# Designing a nanobody against a cotton Rx N-terminal domain

The nanobody covers a helical surface of an Rx N-terminal domain-containing protein from Gossypium (cotton), where a small hydrophobic patch lies among polar and charged side chains. All structures and binding effects here are computed estimates that no experiment has tested.

Target sequence: MGNFFSISLSLDPIITRCSDCATGQASYICNLEDDLHALQAEAAGLKDLRSDLMSRVRIAEDEEQLKRLNQVEGWLSRAETLINDADQLIVQSPQHVENLCMGGCCSTHPRSSIKFGKKISKKLLEVKDQKENGHFSVVASKPPLPSATERPSEPTVGLEFNFNKV

Starting nanobody: QVQLVESGGGLVQAGGSLRLSCAASGRISGISSSGWFRQAPGKERDIVAAISSSGIFLYYADSVKGRFTISRDNAKNTVYLQMNSLKPEDTAVYYCNAQIQIDNDDDYVDSWGQGTQVTVSS

Predicted structure:
């Protein structure tokens, strides 16, 4: 147990300190560790997807003189927010894992554990949804021409066909 | 007011080591989870490591596993990050984060330090 959790020898005292296991909300406690592992993995995937998309955008802007699409910019901004939210939950998670009893659906702080488990579960769904919506075939386009709607009075000569020249 | 103050950053050669400290000051009743984040120039802030109030439950980002060690001294209200085998990719501003309990309230306040620069030269 090296990467996310460390295991100690304090198993029996932890079990004896759990008091109110298992009510209707206990699934958030039971699933907390699995949901947390899933959130870590999905957030890492979102970070990679955002990084890859950003690289494509930078190439288009720097090498092709294009402007990123508004929907791509919006997706990048929302992904950043979700990643920051996920990391904030992850930094808080060791305490919530510490509060769990050996053997599953029990916590020394059940209201706090349920509240945190709900946050994890919600964020996990949001990150998954964001990843599904992150597949852009086109990331940038040519900037709109400033005079497209503000036409000079006569784009004349050379482009208009004169009736006298049949 | 509660303040988190980072220290221990600096310039170090690749392969070297640094130890960051994050001390909490002010009127506090306790510190729950604590951790370290970092932000390299032009990049997003990333989580590096986290630790529970007892110090038993830990988290490390994959990029730092085996090289960094988070620890805490609850008597000093201080969290540490021992950074060994440093690489140029570790160059960043490092921020500490802690959940601070004030006046024995059940609520914890999410607190951030101002950051300390770590620069690893090749």
């Amino acid at each position: 147990m090296g990467n996310f959790f460390s295991i100690s020898l304090s198993l029996d005292p932890i079990i004896t300190r759990c008091s109110d296991c298992a009510t209707g909300q206990a699934s958030y406690i039971c699933n907390l560790e699995d949901d947390l592992h899933a959130l870590q993995a999905e957030a890492a995937g979102l970070k990679d997807l955002r990084s890859d998309l950003m690289s494509r955008v930078r190439i288009a802007e720097d090498e092709e003189q294009l402007k990123r699409l508004n929907q791509v910019e919006g997706w990048l901004s929302r992904a950043e927010t979700l990643i920051n939210d996920a990391d904030q939950l992850i930094v808080q998670s060791p305490q919530h894992v510490e509060n769990l009893c050996m053997g599953g659906c029990c916590s020394t702080h059940p209201r706090s554990s349920i509240k945190f488990g709900k946050k994890i579960s919600k964020k996990l769904l949001e990150v998954k949804d964001q990843k599904e919506n992150g597949h852009f075939s086109v990331v940038a386009s040519k900037p709109p021409l400033p005079s497209a709607t503000e036409r000079p009075s006569e784009p004349t000569v050379g482009l208009e066909f004169n009736f006298n020249k049949v | 007011q509660v303040q988190l103050v980072e220290s221990g950053g600096g310039l170090v050669q690749a392969g070297g080591s640094l130890r960051l400290s994050c001390a909490a000051s002010g009127r506090i009743s306790g510190i729950s989870s604590s951790g370290w984040f970092r932000q390299a120039p032009g990049k997003e802030r990333d989580i590096v490591a986290a630790i529970s109030s007892s110090g038993i439950f830990l988290y490390y980002a994959d990029s730092v596993k085996g090289r960094f060690t988070i620890s805490r001294d609850n008597a000093k209200n201080t969290v540490y990050l021992q950074m060994n085998s440093l690489k140029p990719e570790d160059t960043a501003v490092y921020y500490c984060n802690a959940q601070i309990q004030i006046d024995n309230d059940d609520d914890y306040v999410d607190s951030w330090g101002q950051g300390t620069q770590v620069t690893v030269s090749s």

Numbering is sequential along each chain, with no antibody scheme applied. Initially, binder framework residues Phe37 and Ile47 rest on target Asp87 and Val91, while the CDR2 loop covers target Pro94, Gln95 and Glu98. Every substitution is made in the binder's running best, initially this starting design.

## Ser52 to Tyr, Ser54 to Arg

Would this pair be a step backward?

Result: Yes, predicted binding worsens greatly. Both CDR2 serines hydrogen-bond to target Glu98, and the variant has no reliable docked position. Bulkier side chains may not fit so close to the helix.

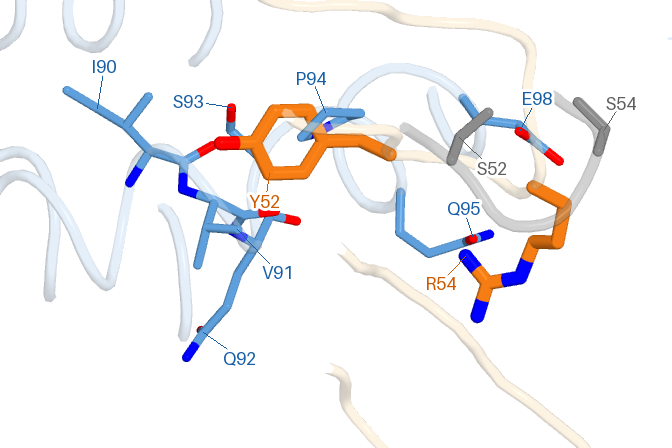
Tyr52 and Arg54 overlaid on the earlier pose near target Pro94 and Glu98, with old side chains gray, new ones orange and target residues blue. Here and below, any dashes link polar atoms that lie close in one sampled model; the text goes by what most predictions agree on, which may be fewer bonds.

## Ser32 to Thr, Gly35 to Phe

Are these CDR1 substitutions likely to make the binder stickier?

Result: No, likely far less sticky. Ser32 only grazes target Gln95, and Gly35 target Val91. The variant finds no convincing placement, perhaps because a ring needs room that glycine does not.

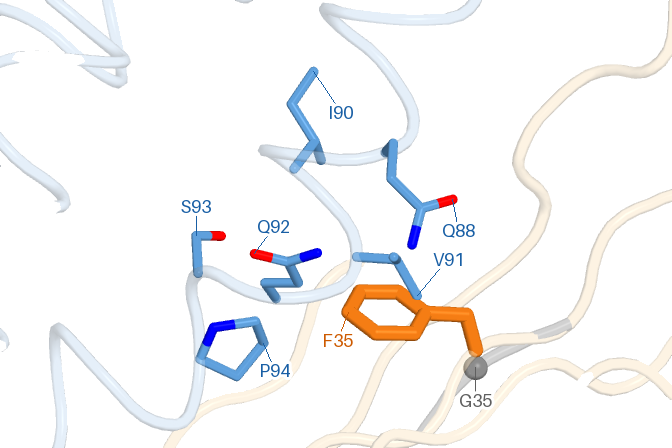
Gly35 to Phe overlaid on the earlier pose near target Val91.

## Gly35 to Gln, Ser52 to His

Does this variant at least match the running best?

Result: No, it is predicted to fall far short. Both positions grow, beside target Val91 and Glu98 respectively. Crowding is plausible, but the docking is too uncertain to show it.

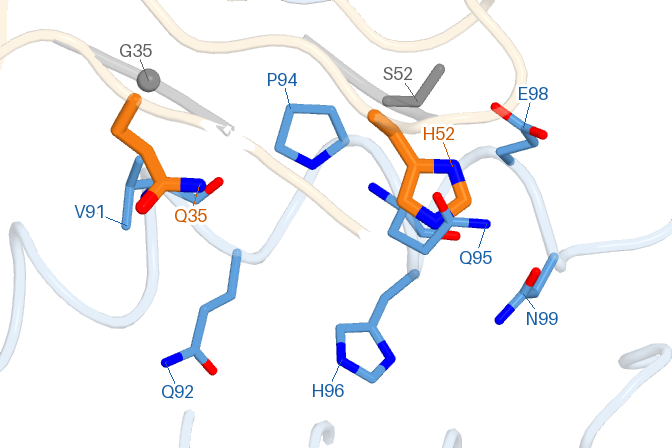
Gln35 and His52 overlaid on the earlier pose near target Val91 and Glu98.

## Ser34 to Asn, Ile56 to Arg

Does this variant hold the target more tightly?

Result: Seemingly yes, in the model. CDR2's Ile56 has no stable contact, whereas Arg56 forms a salt bridge with target Glu98. Asn34, like the serine, just brushes target Val91. Binder Ser33 moves its hydrogen bonding from the backbone of target Gln92 and Gln95 to that of Val91, and binder Ser32 settles against Gln95. The charge pair is an appealing explanation, though it is not tested alone. Both substitutions carry forward.

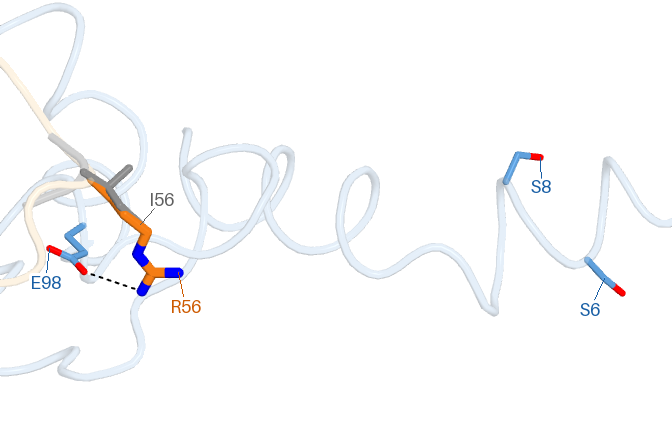
Ile56 to Arg beside target Glu98.

## Ser52 to Asp, Asp105 to Glu

Would these acidic substitutions set the binder back?

Result: Yes, expected binding drops sharply. Asp52 trades a hydrogen bond to target Glu98 for a probably repulsive like charge, and binder Ser54 loses its bond there too. In CDR3, Glu105 loses the aspartate's backbone hydrogen bond to target Lys115.

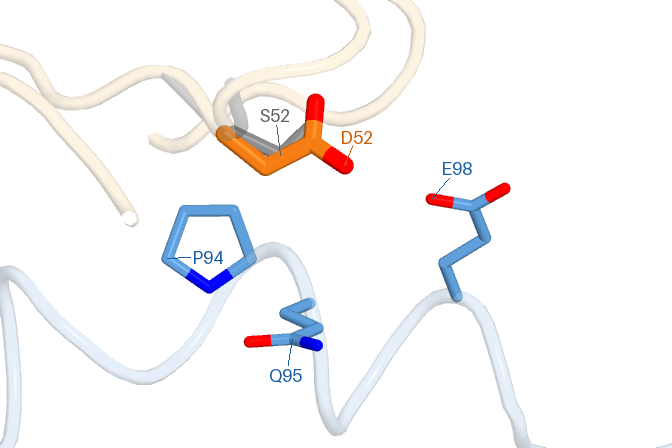
Ser52 to Asp near target Glu98, with the old binder overlaid on the new pose.

## Ser32 to Arg, Asp106 to Lys

Should these positive charges make the binder stickier?

Result: No, it is likely much less sticky. Ser32 rests on target Gln95, and CDR3's Asp106 hydrogen-bonds to target Ser112. No dependable complex emerges; Lys106 may be repelled by nearby target Lys115.

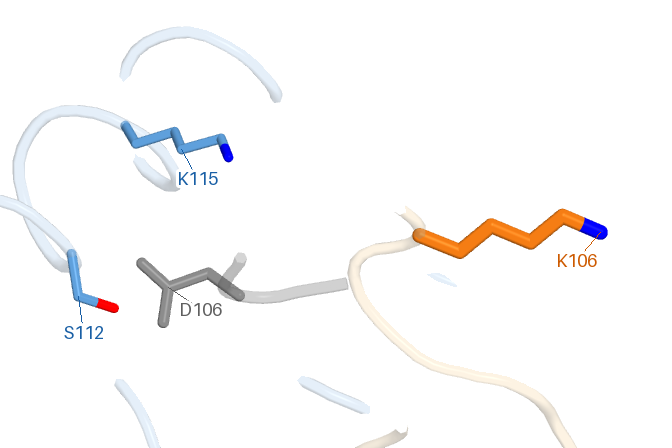
Asp106 to Lys overlaid on the earlier pose near target Ser112 and Lys115.

## Ser54 to His, Phe57 to Leu

Is this variant at least as good as the running best?

Result: No, it trails far behind in the prediction. His54 touches target Glu98 without the serine's hydrogen bond. Leu57 keeps target Pro94 and Val97 but no longer reaches Glu98. New CDR3 contacts apparently cannot compensate.

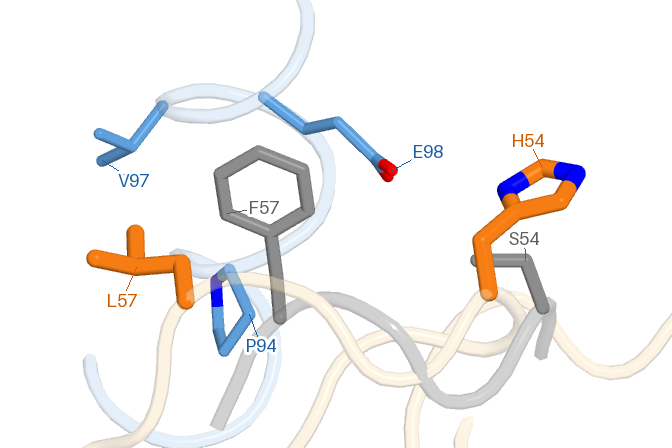
His54 and Leu57 beside target Pro94, Val97 and Glu98.

## Ser32 to Asn, Tyr59 to Gln

Does this pair tighten the grip?

Result: Seemingly not; the modelled grip loosens. Asn32 leaves target Gln95. CDR2's Tyr59 lies against target Gln40 and Ile90, while Gln59 offers only a hydrogen bond to Gln40, probably a poor exchange for hydrophobic packing.

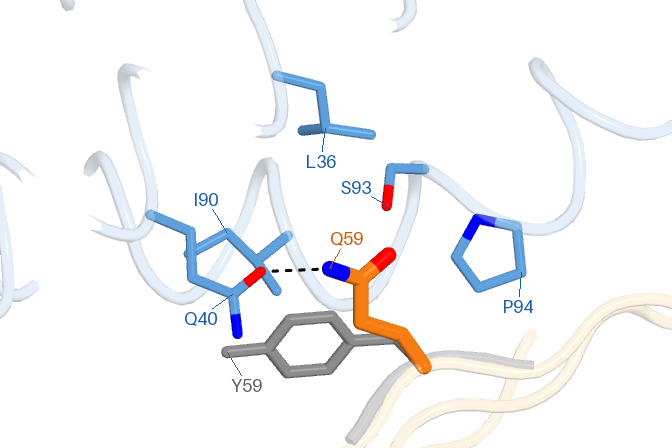
Tyr59 to Gln near target Gln40 and Ile90.

## Tyr59 to Leu, Asn97 to Asp

Would this variant lose ground?

Result: Yes, predicted binding weakens. Leu59 keeps target Ile90 but loses Gln40, suggesting that the ring's reach matters. CDR3's Asp97, like the asparagine, stays marginal near target Val91.

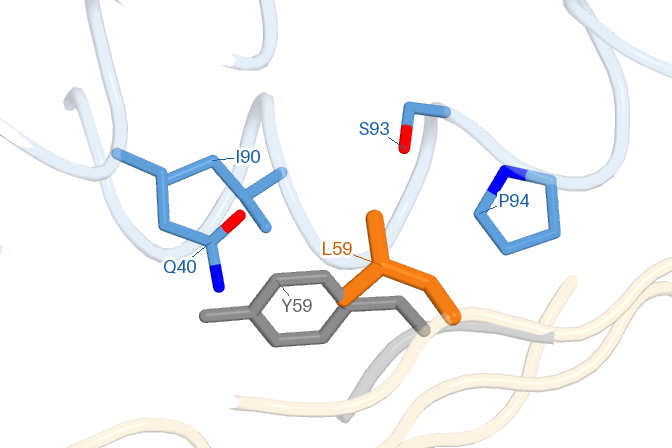
Tyr59 to Leu near target Gln40 and Ile90.

## Gln101 to Pro, Asp107 to Asn

Are these CDR3 substitutions likely to add stickiness?

Result: Yes, the binder is likely stickier. Position 101 has no lasting target contact before or after, and 107 stays peripheral near target Lys119. Their neighbors gain salt bridges: binder Asp105 with target Arg111, and binder Asp106 with Lys119. The pair may reshape the loop to present those acids. Both carry forward.

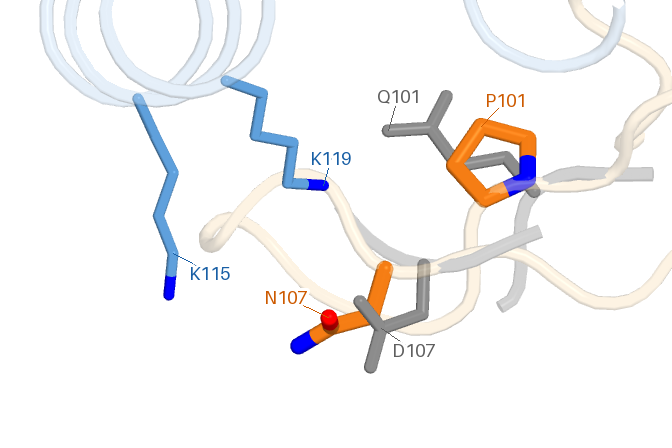
Pro101 and Asn107 with target Lys115 and Lys119.

## Ile51 to Asp, Ser53 to Gly

Does this CDR2 variant meet the standard of the running best?

Result: No, it is predicted to miss by a wide margin, with no trustworthy docking. Glycine removes the hydroxyl that bonds to target Gln95. Ile51 hardly meets target Pro94, so a charge there might instead disturb the nanobody's own packing.

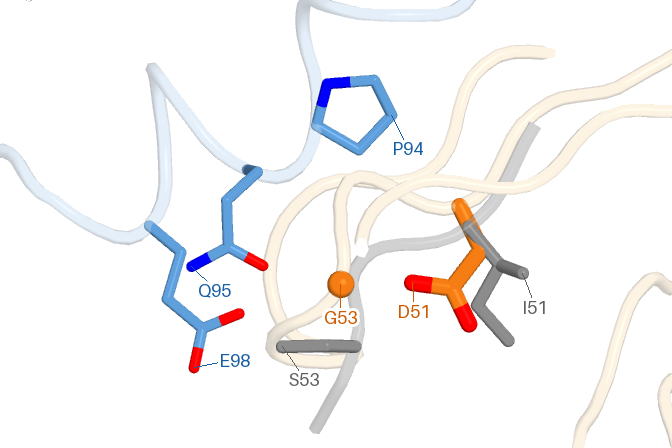
Asp51 and Gly53 overlaid on the earlier pose near target Pro94 and Gln95.

## Ile51 to Leu, Tyr108 to Gly

Does this variant hold on more firmly?

Result: Seemingly not; its computed grip is far looser. Leu51 remains marginal at target Pro94. CDR3's Tyr108 lies against target Gln92 and hydrogen-bonds to His96, and glycine does neither. Binder Asp105 also loses its salt bridge, so the ring may help brace the loop.

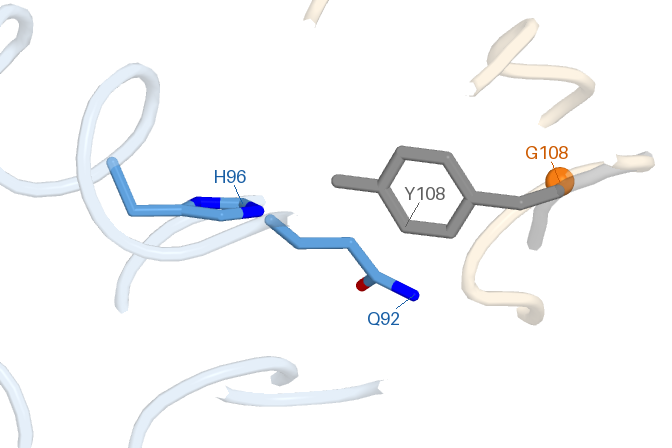
Tyr108 to Gly beside target Gln92 and His96.

## Ser54 to Asp, Asp106 to Tyr

Would these substitutions be a setback?

Result: Yes, expected binding declines. Asp54 gives up the hydrogen bond to target Glu98. Tyr106 still touches target His96, Ser112, Lys115 and Phe116, but loses the salt bridge to Lys119. Either loss could matter.

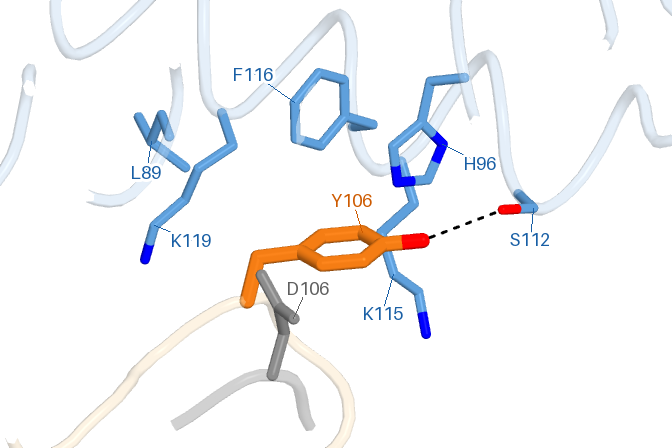
Asp106 to Tyr near target His96 and Lys119, with the old binder overlaid on the new pose.

## Ser52 to Thr, Asp105 to Glu

Is this conservative pair likely to be stickier?

Result: No, likely far less sticky, with no credible bound arrangement. Ser52 sits against target Pro94 and Glu98, while Asp105 engages target Arg111 and Lys115. One extra carbon at either position may upset a close fit.

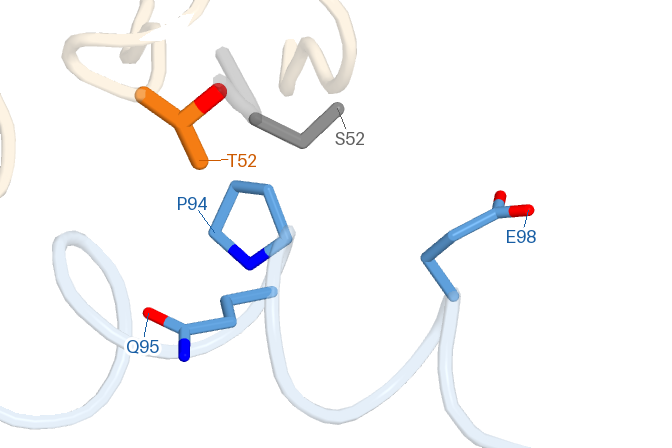
Ser52 to Thr near target Pro94 and Glu98.

## Ala50 to Tyr, Ser52 to Gln

Can this variant equal the running best?

Result: No, the prediction puts it far below. CDR2's Ala50 nestles against target Val91 and Pro94, with Ser52 alongside. Enlarging both leaves the docking unresolved, plausibly through crowding.

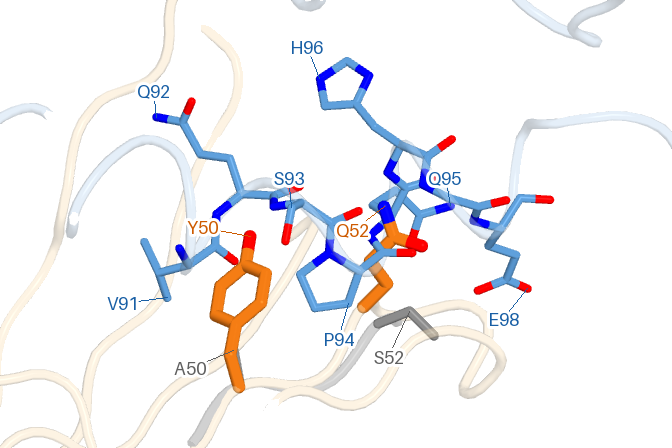
Tyr50 and Gln52 overlaid on the earlier pose near target Val91, Pro94 and Glu98.

## Ser53 to Arg, Asp106 to Gly

Does this variant grip the target better?

Result: Seemingly not; the modelled hold weakens greatly. Arg53 keeps only its backbone hydrogen bond to target Gln95, and Gly106 only its backbone bond to target Lys119. The lost side-chain interactions probably explain the drop.

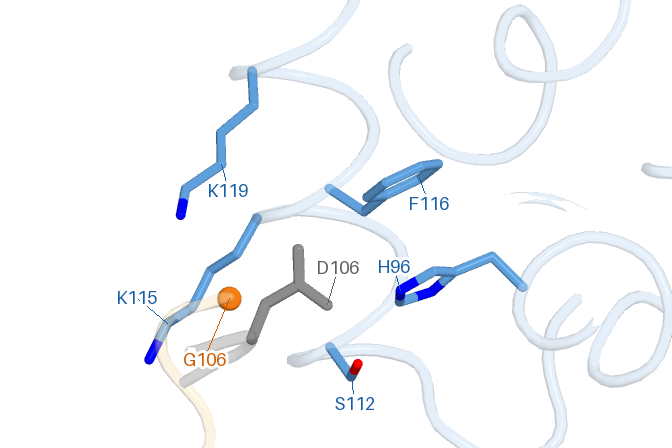
Asp106 to Gly near target His96, Ser112 and Lys119.

## The resulting design

The overall best combines Ser34 to Asn, Ile56 to Arg, Gln101 to Pro and Asp107 to Asn. Its interface is confidently modelled, and its predicted binding is far better than the starting design's.

Final nanobody: QVQLVESGGGLVQAGGSLRLSCAASGRISGISSNGWFRQAPGKERDIVAAISSSGRFLYYADSVKGRFTISRDNAKNTVYLQMNSLKPEDTAVYYCNAQIPIDNDDNYVDSWGQGTQVTVSS

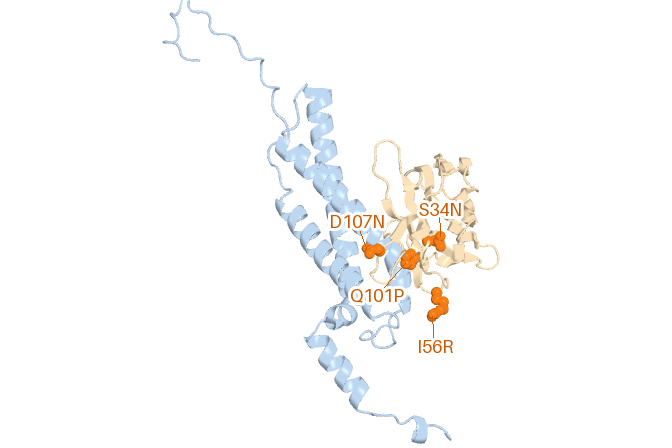
The final complex, with the target pale blue, the binder pale orange and the substituted side chains as orange spheres.

## What this target wants

Because substitutions come in pairs, individual preferences are inferences. Over target Ile90, Val91, Pro94 and Val97, the predictions favor hydrophobic cover from binder Phe37, Ile47, Ala50, Phe57 and Tyr59, with small residues at binder positions 35 and 50. At target Gln95 and Glu98, they favor binder serines at 52 to 54 and a positive charge at 56.

In CDR3, they favor Asp105 and Asp106 facing target Arg111, Lys115 and Lys119, Tyr108 against target Gln92 and His96, and Pro101 together with Asn107. They disfavor bulk or acids at binder positions 52 and 54, replacing the aromatic rings at 57, 59 and 108, and removing the negative charge at 106.